Scientist: The target is a zinc finger CGNR domain-containing protein from Actinomycetes, with this sequence: MPSLPSGADGRTALALVGTIAHDGEGGVADHFAEDREVDAWLAEHFPGLAPRHHDEAERLRAIRFAARSAFAAAVAPHPASRVERQRRMSDREAGELLTAALVALDAKPAFVIGENGVSMALATTATGQTLVEGSLALAVSDFLTGPLATRLRSCQAPRCVRYFVQEHGRQQWCKASCGNRARAARFAERRR

The starting minibinder is: SQAERAAREFIRQLKEVLALAERKGNKEAAEIVREYVKAHEYFLRRGRPRVSLLALQRLWRMA

A model of the two together, with the target as the first chain:
């Protein structure tokens, strides 16, 4: 019975929500816009996966927004990303999508006995789309119940839509360029 | 509330895993479990408790 793929790791959840980014022009870039882009992203996190059918890619886009809704809830009372502040999948819908994926994955604790001794690991017989959806839902759970989640914030720089983990306790921006943009915007505001 | 009671019980169980890791001299597991205890105490203090049976199971295995 195979162990869970690297796509179930909590850091994958941060990568998943990051497929919504700003486009540099004041709009939002969706790195899942085309089915081939979804396949390219999946190849990094689920090696050997066959290309998705369109309906399967659509389900992954929905799971991505359920994950973003969960992140928006988790950062409260800090502000959510402007994407979720403008339009957000309901908490009920997001929870239902993520829960259904976990239920279908049906991952169970299993003994691992061998040369490395005795341990327990989560294992599943799921493959293909069921494995992908369940692994992504598990990644969301792993991230949001892990210690990094205490430092989860949304970047509030002009036009930014990213969630990030603070590397130090006062970090306001996901990256330096966002900080530069925020400072420039405040300077321009004061000159008016 | 029921969510706060569940979270306090979850934290208690995390502290049991921590004690096991410490008794076994498993410093790496102890540090990881300590971070979970701190995180879940923070969630509870903020009125946003969380629990994860999957995390607890994983941490028991690590210890």
């Amino acid at each position: 019975m195979p162990s869970l793929p690297s796509g179930a790791d909590g850091r994958t959840a941060l990568a998943l929500v990051g497929t919504i980014a700003h486009d540099g022009e004041g709009g939002v870039a969706d790195h899942f816009a085309e089915d081939r882009e979804v396949d390219a992203w999946l190849a990094e996190h689920f090696p050997g996966l066959a290309p998705r059918h369109h309906d399967e890619a659509e389900r992954l886009r929905a799971i991505r927004f359920a994950a973003r809704s969960a992140f928006a809830a988790a950062v409260a009372p800090h502000p959510a990303s402007r994407v979720e502040r403008q339009r957000r999948m309901s908490d009920r819908e997001a929870g239902e999508l993520l829960t259904a994926a976990l239920v279908a994955l049906d991952a169970k604790p299993a003994f691992v006995i061998g040369e490395n001794g005795v341990s327990m690991a989560l294992a599943t017989t799921a493959t293909g789309q069921t494995l992908v959806e369940g692994s992504l839902a598990l990644a969301v759970s792993d991230f949001l119940t892990g210690p990094l989640a205490t430092r989860l914030r949304s970047c509030q720089a002009p036009r930014c839509v990213r969630y990030f983990v603070q590397e130090h306790g006062r970090q306001q921006w996901c990256k330096a360029s966002c900080g530069n943009r925020a400072r420039a915007a405040r300077f321009a505001e004061r000159r008016r | 509330s029921q969510a706060e009671r569940a979270a306090r019980e979850f934290i208690r169980q995390l502290k049991e895993v921590l004690a096991l890791a410490e008794r076994k001299g498993n410093k790496e597991a102890a540090e990881i479990v300590r971070e979970y205890v701190k995180a879940h105490e923070y969630f509870l203090r903020r009125g946003r408790p969380r629990v994860s049976l999957l995390a607890l199971q994983r941490l028991w295995r690590m210890a």

Every structure and binding outcome here comes from computation rather than experiment.

What happens when the binder's Ser52, a loop residue resting against the target's Thr145, changes to Asn?

Colleague: Ser52 to Asn is predicted to strengthen binding, and this candidate becomes the current lead. Asn stays against Thr145 and also forms a hydrogen bond with it. Its amide probably reaches a polar partner that the shorter serine cannot easily engage.

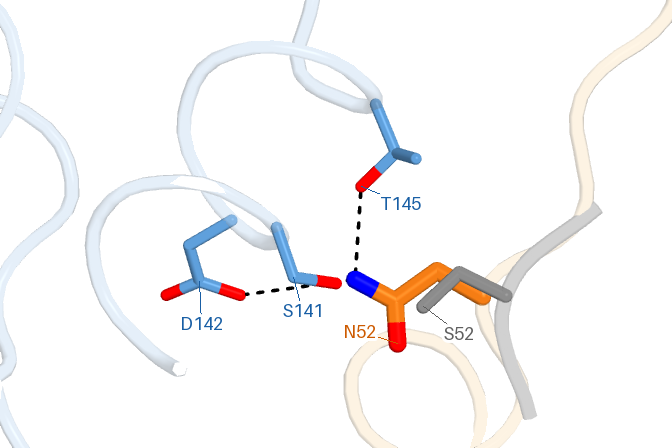
Ser52 to Asn, with the old side chain in gray, the new one in orange, and the target's Ser141, Asp142 and Thr145 in blue. These views use one predicted model apiece and draw its polar contacts as dashes; the text counts only contacts that most of the models share.

Scientist: In the binder's second helix, Phe43 lies against the target's Ala149 and Thr150. How does Phe43 to Trp fare?

Colleague: Computed binding goes up, so Trp43 joins Asn52 in the current lead. Trp keeps those contacts and extends to the target's Thr145, although the binder's Arg46 loses touch with the target's Pro77. The larger ring system likely helps by covering more of this surface.

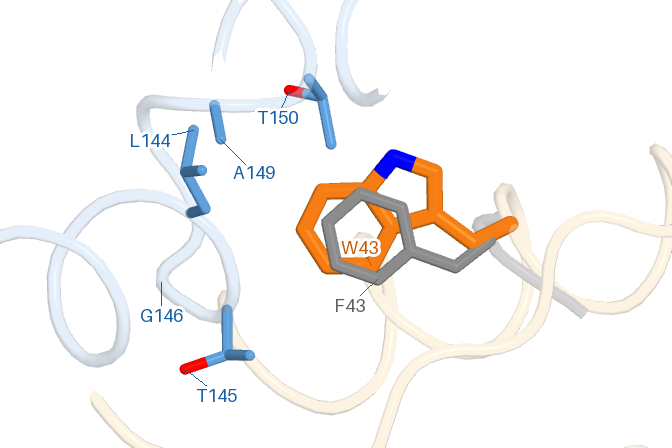
Phe43 to Trp beside the target's Leu144, Thr145, Gly146, Ala149 and Thr150.

Scientist: What about Leu54 to Ile, in the binder's third helix, where leucine meets the target's Leu122?

Colleague: It is predicted to be tolerated, ranking about the same, and the current lead keeps Leu54. Ile also touches Leu122. The two side chains are hydrophobic and equal in size, which may make them interchangeable in this setting.

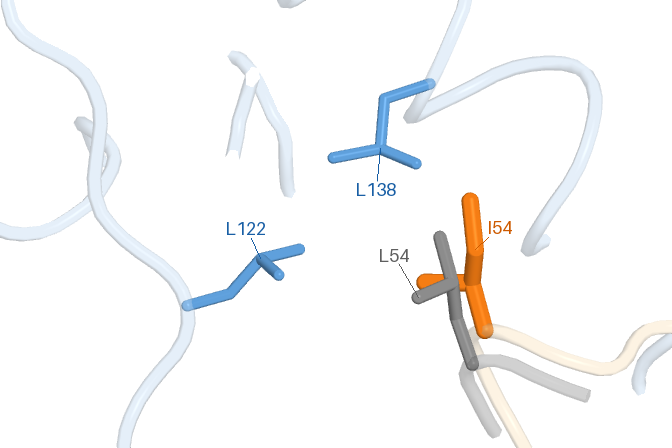
Leu54 to Ile with the target's Leu122 and Leu138.

Scientist: Back in the binder's loop, Asn52 sits against the target's Thr145 and hydrogen-bonds to it. What does Asn52 to Ile do?

Colleague: That candidate ranks far worse, so Asn stays. The calculation finds no reliable bound arrangement, leaving no new contacts to inspect. Unlike Ser or Asn, Ile has no side-chain group for hydrogen bonding, and its branching close to the backbone may also fit the loop poorly.

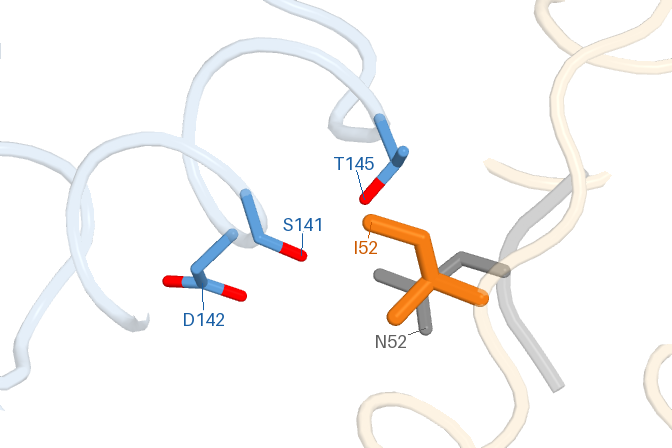
Asn52 to Ile near the target's Ser141, Asp142 and Thr145.

Scientist: His40, in the binder's second helix, also touches the target's Thr145, and forms a hydrogen bond with its backbone. How does His40 to Arg compare?

Colleague: It is predicted to weaken binding sharply, and the current lead retains His40. The binder can no longer be placed on the target with confidence. Arg can donate hydrogen bonds, but its polar end probably extends too far for a site that suits a compact ring.

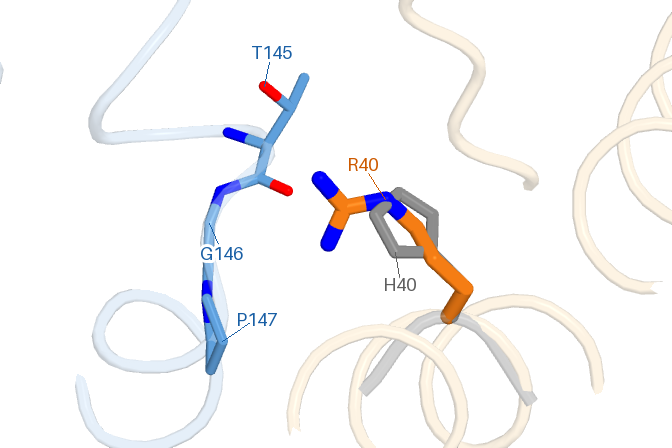
His40 to Arg, overlaid on the earlier design's pose, with the target's Thr145, Gly146 and Pro147.

Scientist: And His40 to Tyr, putting a different ring at that same contact with Thr145?

Colleague: The calculation strongly disfavors it, so His remains. No dependable complex emerges. A ring alone seems insufficient: the tyrosine hydroxyl lies much farther out than the histidine nitrogens, and presumably cannot make the same backbone bond.

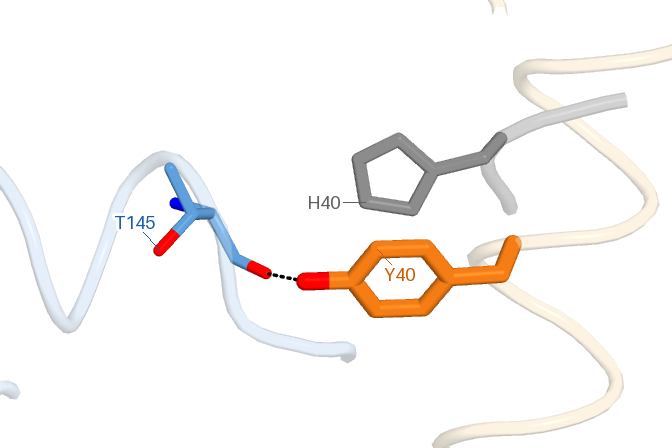
His40 to Tyr next to the target's Thr145.

Scientist: Gln13, in the binder's first helix, has no consistent contact with the target. What comes of Gln13 to Met?

Colleague: Computed binding is essentially unchanged, and the substitution is not carried forward. Met makes no lasting contact either, so this position probably lies too far from the interface for the swap to matter.

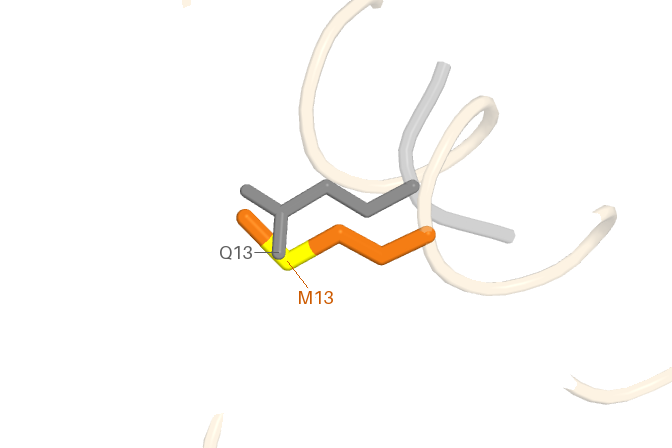
Gln13 to Met, with no target residue near enough to be drawn.

Scientist: The binder's loop residue Arg48 leans on the target's Ala76 and Pro77. What is the effect of Arg48 to Glu?

Colleague: It ranks worse, and the current lead keeps Arg48. Glu only grazes Ala76 and no longer meets Pro77. The shorter side chain likely offers less surface to this target loop. The charge also reverses, but the contacts do not show whether that matters.

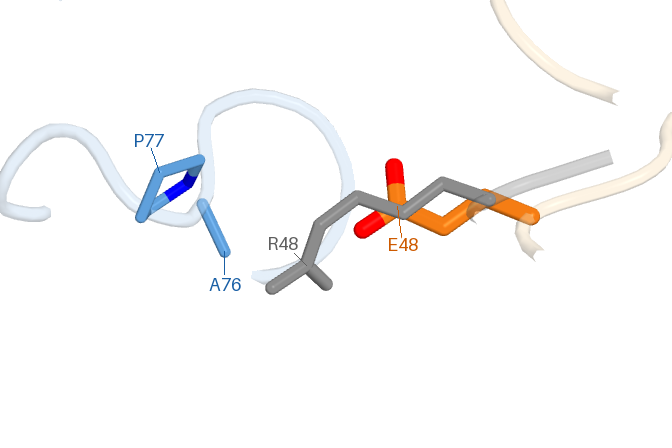
Arg48 to Glu alongside the target's Ala76 and Pro77.

Scientist: In the same binder loop, Arg50 hydrogen-bonds to the target's backbone at Ala74 and Leu144, and also rests on Ala74. What about Arg50 to Phe?

Colleague: Computed binding goes down steeply, so Arg stays. The prediction does not settle on a trustworthy binding position. Arginine's guanidinium group can donate hydrogen bonds to separate backbone carbonyls, whereas a phenyl ring has no such donors, so losing that bridge is a plausible cause.

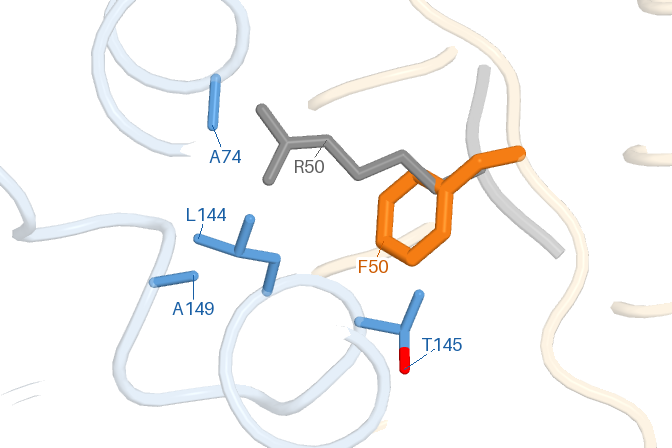
Arg50 to Phe, overlaid on the earlier design's pose, with the target's Ala74, Leu144, Thr145 and Ala149.

Scientist: Returning to the binder's His40 and its bond to the backbone of the target's Thr145, how does His40 to Thr do?

Colleague: It is predicted to be very damaging and is set aside. How this candidate would sit on the target is uncertain. Thr is polar but probably too short to span the gap. Taken with Arg and Tyr, it suggests that this position depends on histidine's particular reach and shape.

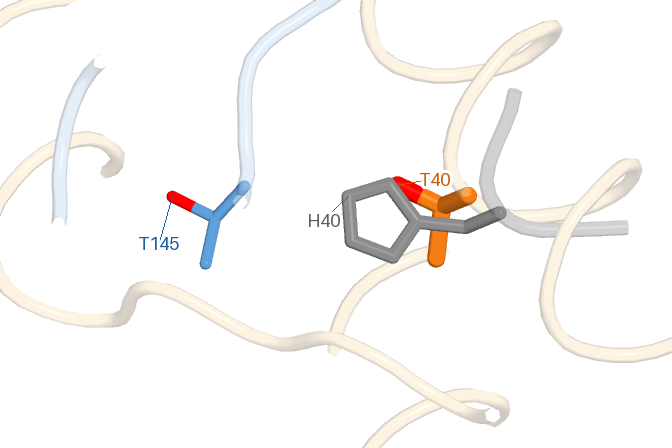
His40 to Thr beside the target's Thr145.

Scientist: What if the binder's Arg50, which links the target's Ala74 and Leu144, changes to Lys?

Colleague: Arg50 to Lys ranks far worse, leaving the current lead as it is. Lys still bonds to the Leu144 backbone and now touches the target's Thr145, but it loses Ala74. The binder's Arg48 also comes away from the target's Ala76. Positive charge alone appears inadequate, probably because lysine's single amino group cannot span the sites that the broad guanidinium joins.

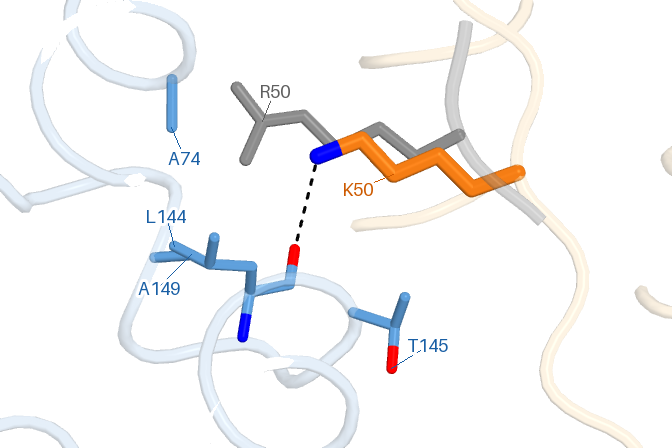
Arg50 to Lys among the target's Ala74, Leu144, Thr145 and Ala149.

Scientist: The binder's Trp43 covers the target's Thr145, Ala149 and Thr150. Where does Trp43 to Leu rank?

Colleague: Far below the current lead, which keeps Trp43. No convincing bound structure is predicted. Leu is hydrophobic, but it lacks the flat face of Phe and Trp. The order of the three suggests that this patch rewards a broad aromatic surface.

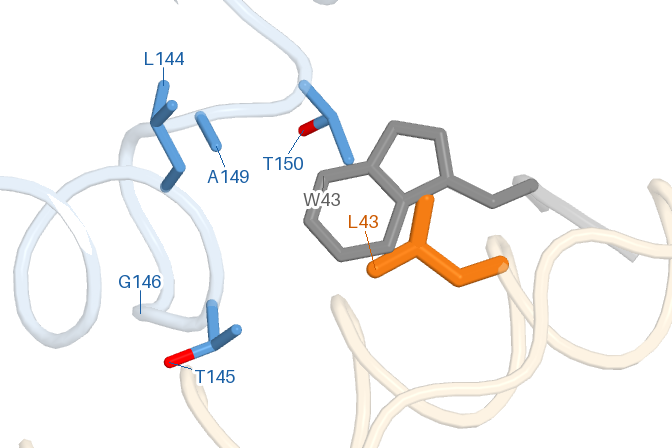
Trp43 to Leu with the target's Leu144, Thr145, Gly146, Ala149 and Thr150.

Scientist: Tyr36, also in the binder's second helix, lies over the target's Gly146 and Pro147. What does Tyr36 to Gln give?

Colleague: A large drop in computed binding, so Tyr is retained. The modelled complex is too uncertain to describe. Aromatic rings often stack well against proline and the exposed backbone of glycine, and a flexible, polar Gln likely cannot replace that fit.

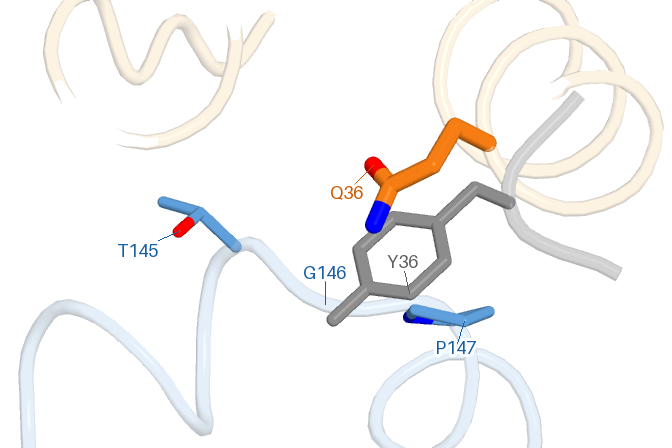
Tyr36 to Gln near the target's Thr145, Gly146 and Pro147.

Scientist: One turn along, the binder's Ala39 touches the same Pro147. How about Ala39 to Tyr?

Colleague: It is heavily disfavored by the calculation, and Ala stays. The binder has no well-defined placement. Alanine's methyl group already reaches the proline, so a bulky ring would probably crowd it and push the helix away.

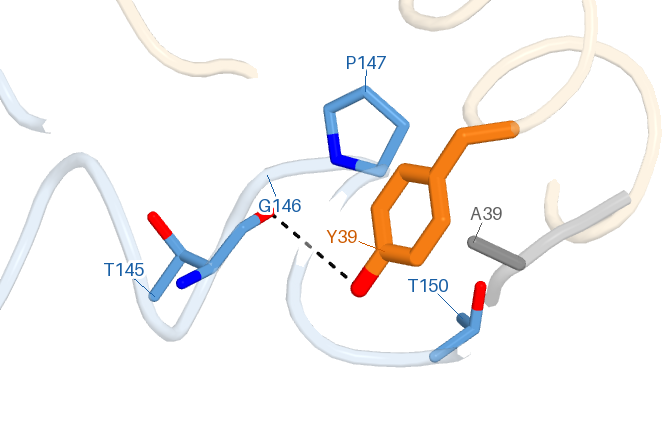
Ala39 to Tyr with the target's Thr145, Gly146, Pro147 and Thr150.

Scientist: And Arg50 to Glu, where the binder's loop bonds to the target's backbone at Ala74 and Leu144?

Colleague: That is predicted to weaken binding greatly, so Arg50 remains. There is no credible bound model. A negatively charged Glu cannot donate hydrogen bonds to carbonyl oxygens and may repel them. Phe, Lys and Glu all point to a need for arginine's arrangement of donors.

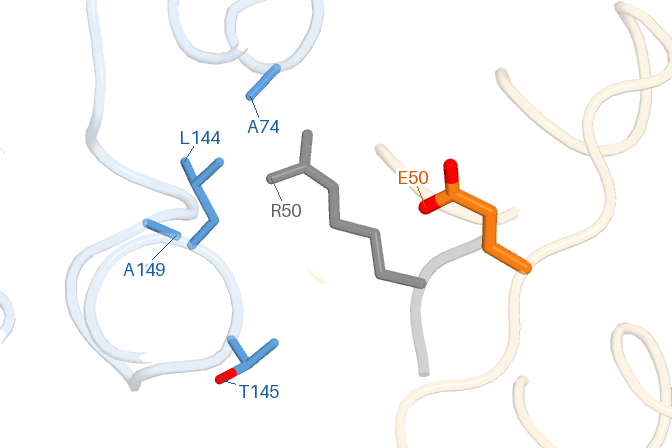
Arg50 to Glu beside the target's Ala74, Leu144, Thr145 and Ala149.

Scientist: In the binder's third helix, Arg61 contacts the target's Met120 and Ala121 and hydrogen-bonds to the Met120 backbone. What follows from Arg61 to Tyr?

Colleague: It is predicted to be advantageous, and Tyr61 enters the current lead. Tyr rests on Met120, giving up the hydrogen bond and the Ala121 contact. Meanwhile, the binder's Arg58 gains hydrogen bonds to the target's backbone at Leu4 and Pro5 and touches Ser6. The benefit may come from the ring against methionine, from these new Arg58 interactions, or from both.

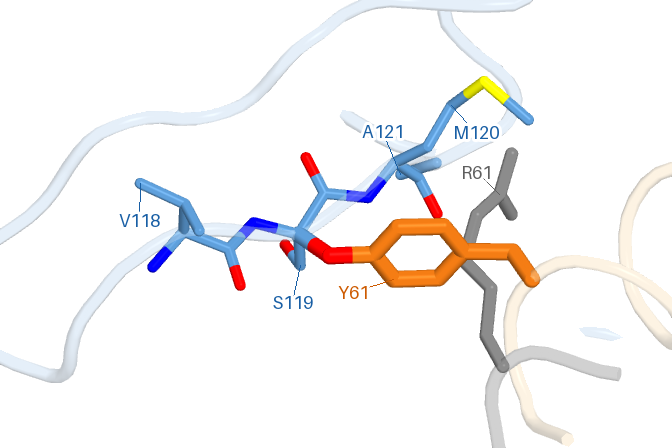
Arg61 to Tyr alongside the target's Val118, Ser119, Met120 and Ala121.

Scientist: With Tyr61 present, the binder's Leu54 still meets the target's Leu122. How does Leu54 to Ile fare here?

Colleague: This time computed binding goes down, so Leu54 stays. Ile still touches Leu122, but the binder's Arg58 loses its contacts with the target's Leu4, Pro5 and Ser6. Those were absent when the same substitution was tolerated. Isoleucine's different branching may disturb Arg58, one helical turn away, which would matter only once it has those contacts to lose.

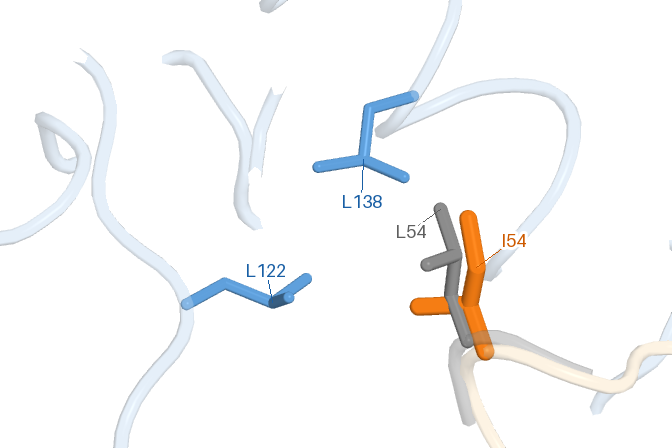
Leu54 to Ile near the target's Leu122 and Leu138.

Scientist: Which candidate ranks best overall?

Colleague: The one combining Ser52 to Asn, Phe43 to Trp and Arg61 to Tyr. It ranks far better than the start, and its interface is predicted with confidence. Its sequence is: SQAERAAREFIRQLKEVLALAERKGNKEAAEIVREYVKAHEYWLRRGRPRVNLLALQRLWYMA

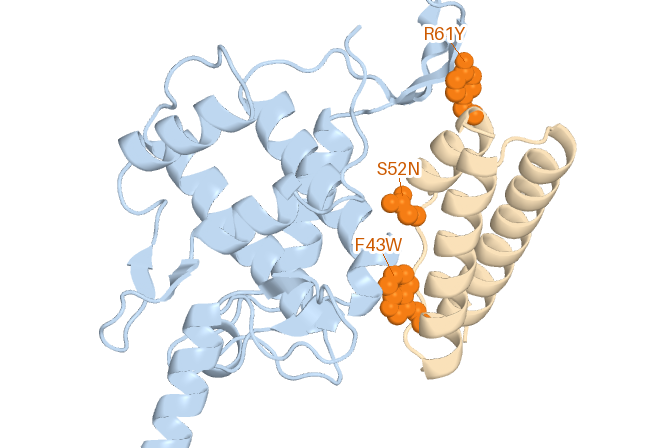
The whole final complex, with the target in pale blue, the binder in pale orange, and side chains that differ from the start as orange spheres.

Scientist: So what does this target want from a binder?

Colleague: The predictions favor a close fit between the binder's second helix and the target's stretch from Thr145 to Thr150. That means an aromatic Tyr36 and a small Ala39 against Pro147, His40 bonding to the Thr145 backbone, and a broad Trp43 across Thr145, Ala149 and Thr150.

In the binder's loop, they favor a long Arg48 against the target's Ala76 and Pro77, Arg50 bridging the backbone at Ala74 and Leu144, and a polar Asn52, which in the final model hydrogen-bonds to Asp142 and Thr145. In the third helix, they favor Leu54 on the target's Leu122 and Tyr61 on its Met120. Between them, the binder's Arg58, never itself varied, forms a salt bridge with the target's Asp142 and reaches Leu4, Pro5 and Ser6.

The calculations argue against replacing the binder's His40 or Arg50, even with another ring or the same charge. They also disfavor losing the aromatic faces at 36 and 43, adding bulk at 39, and placing Glu at 48, Ile at 52, or Ile at 54 alongside Tyr61.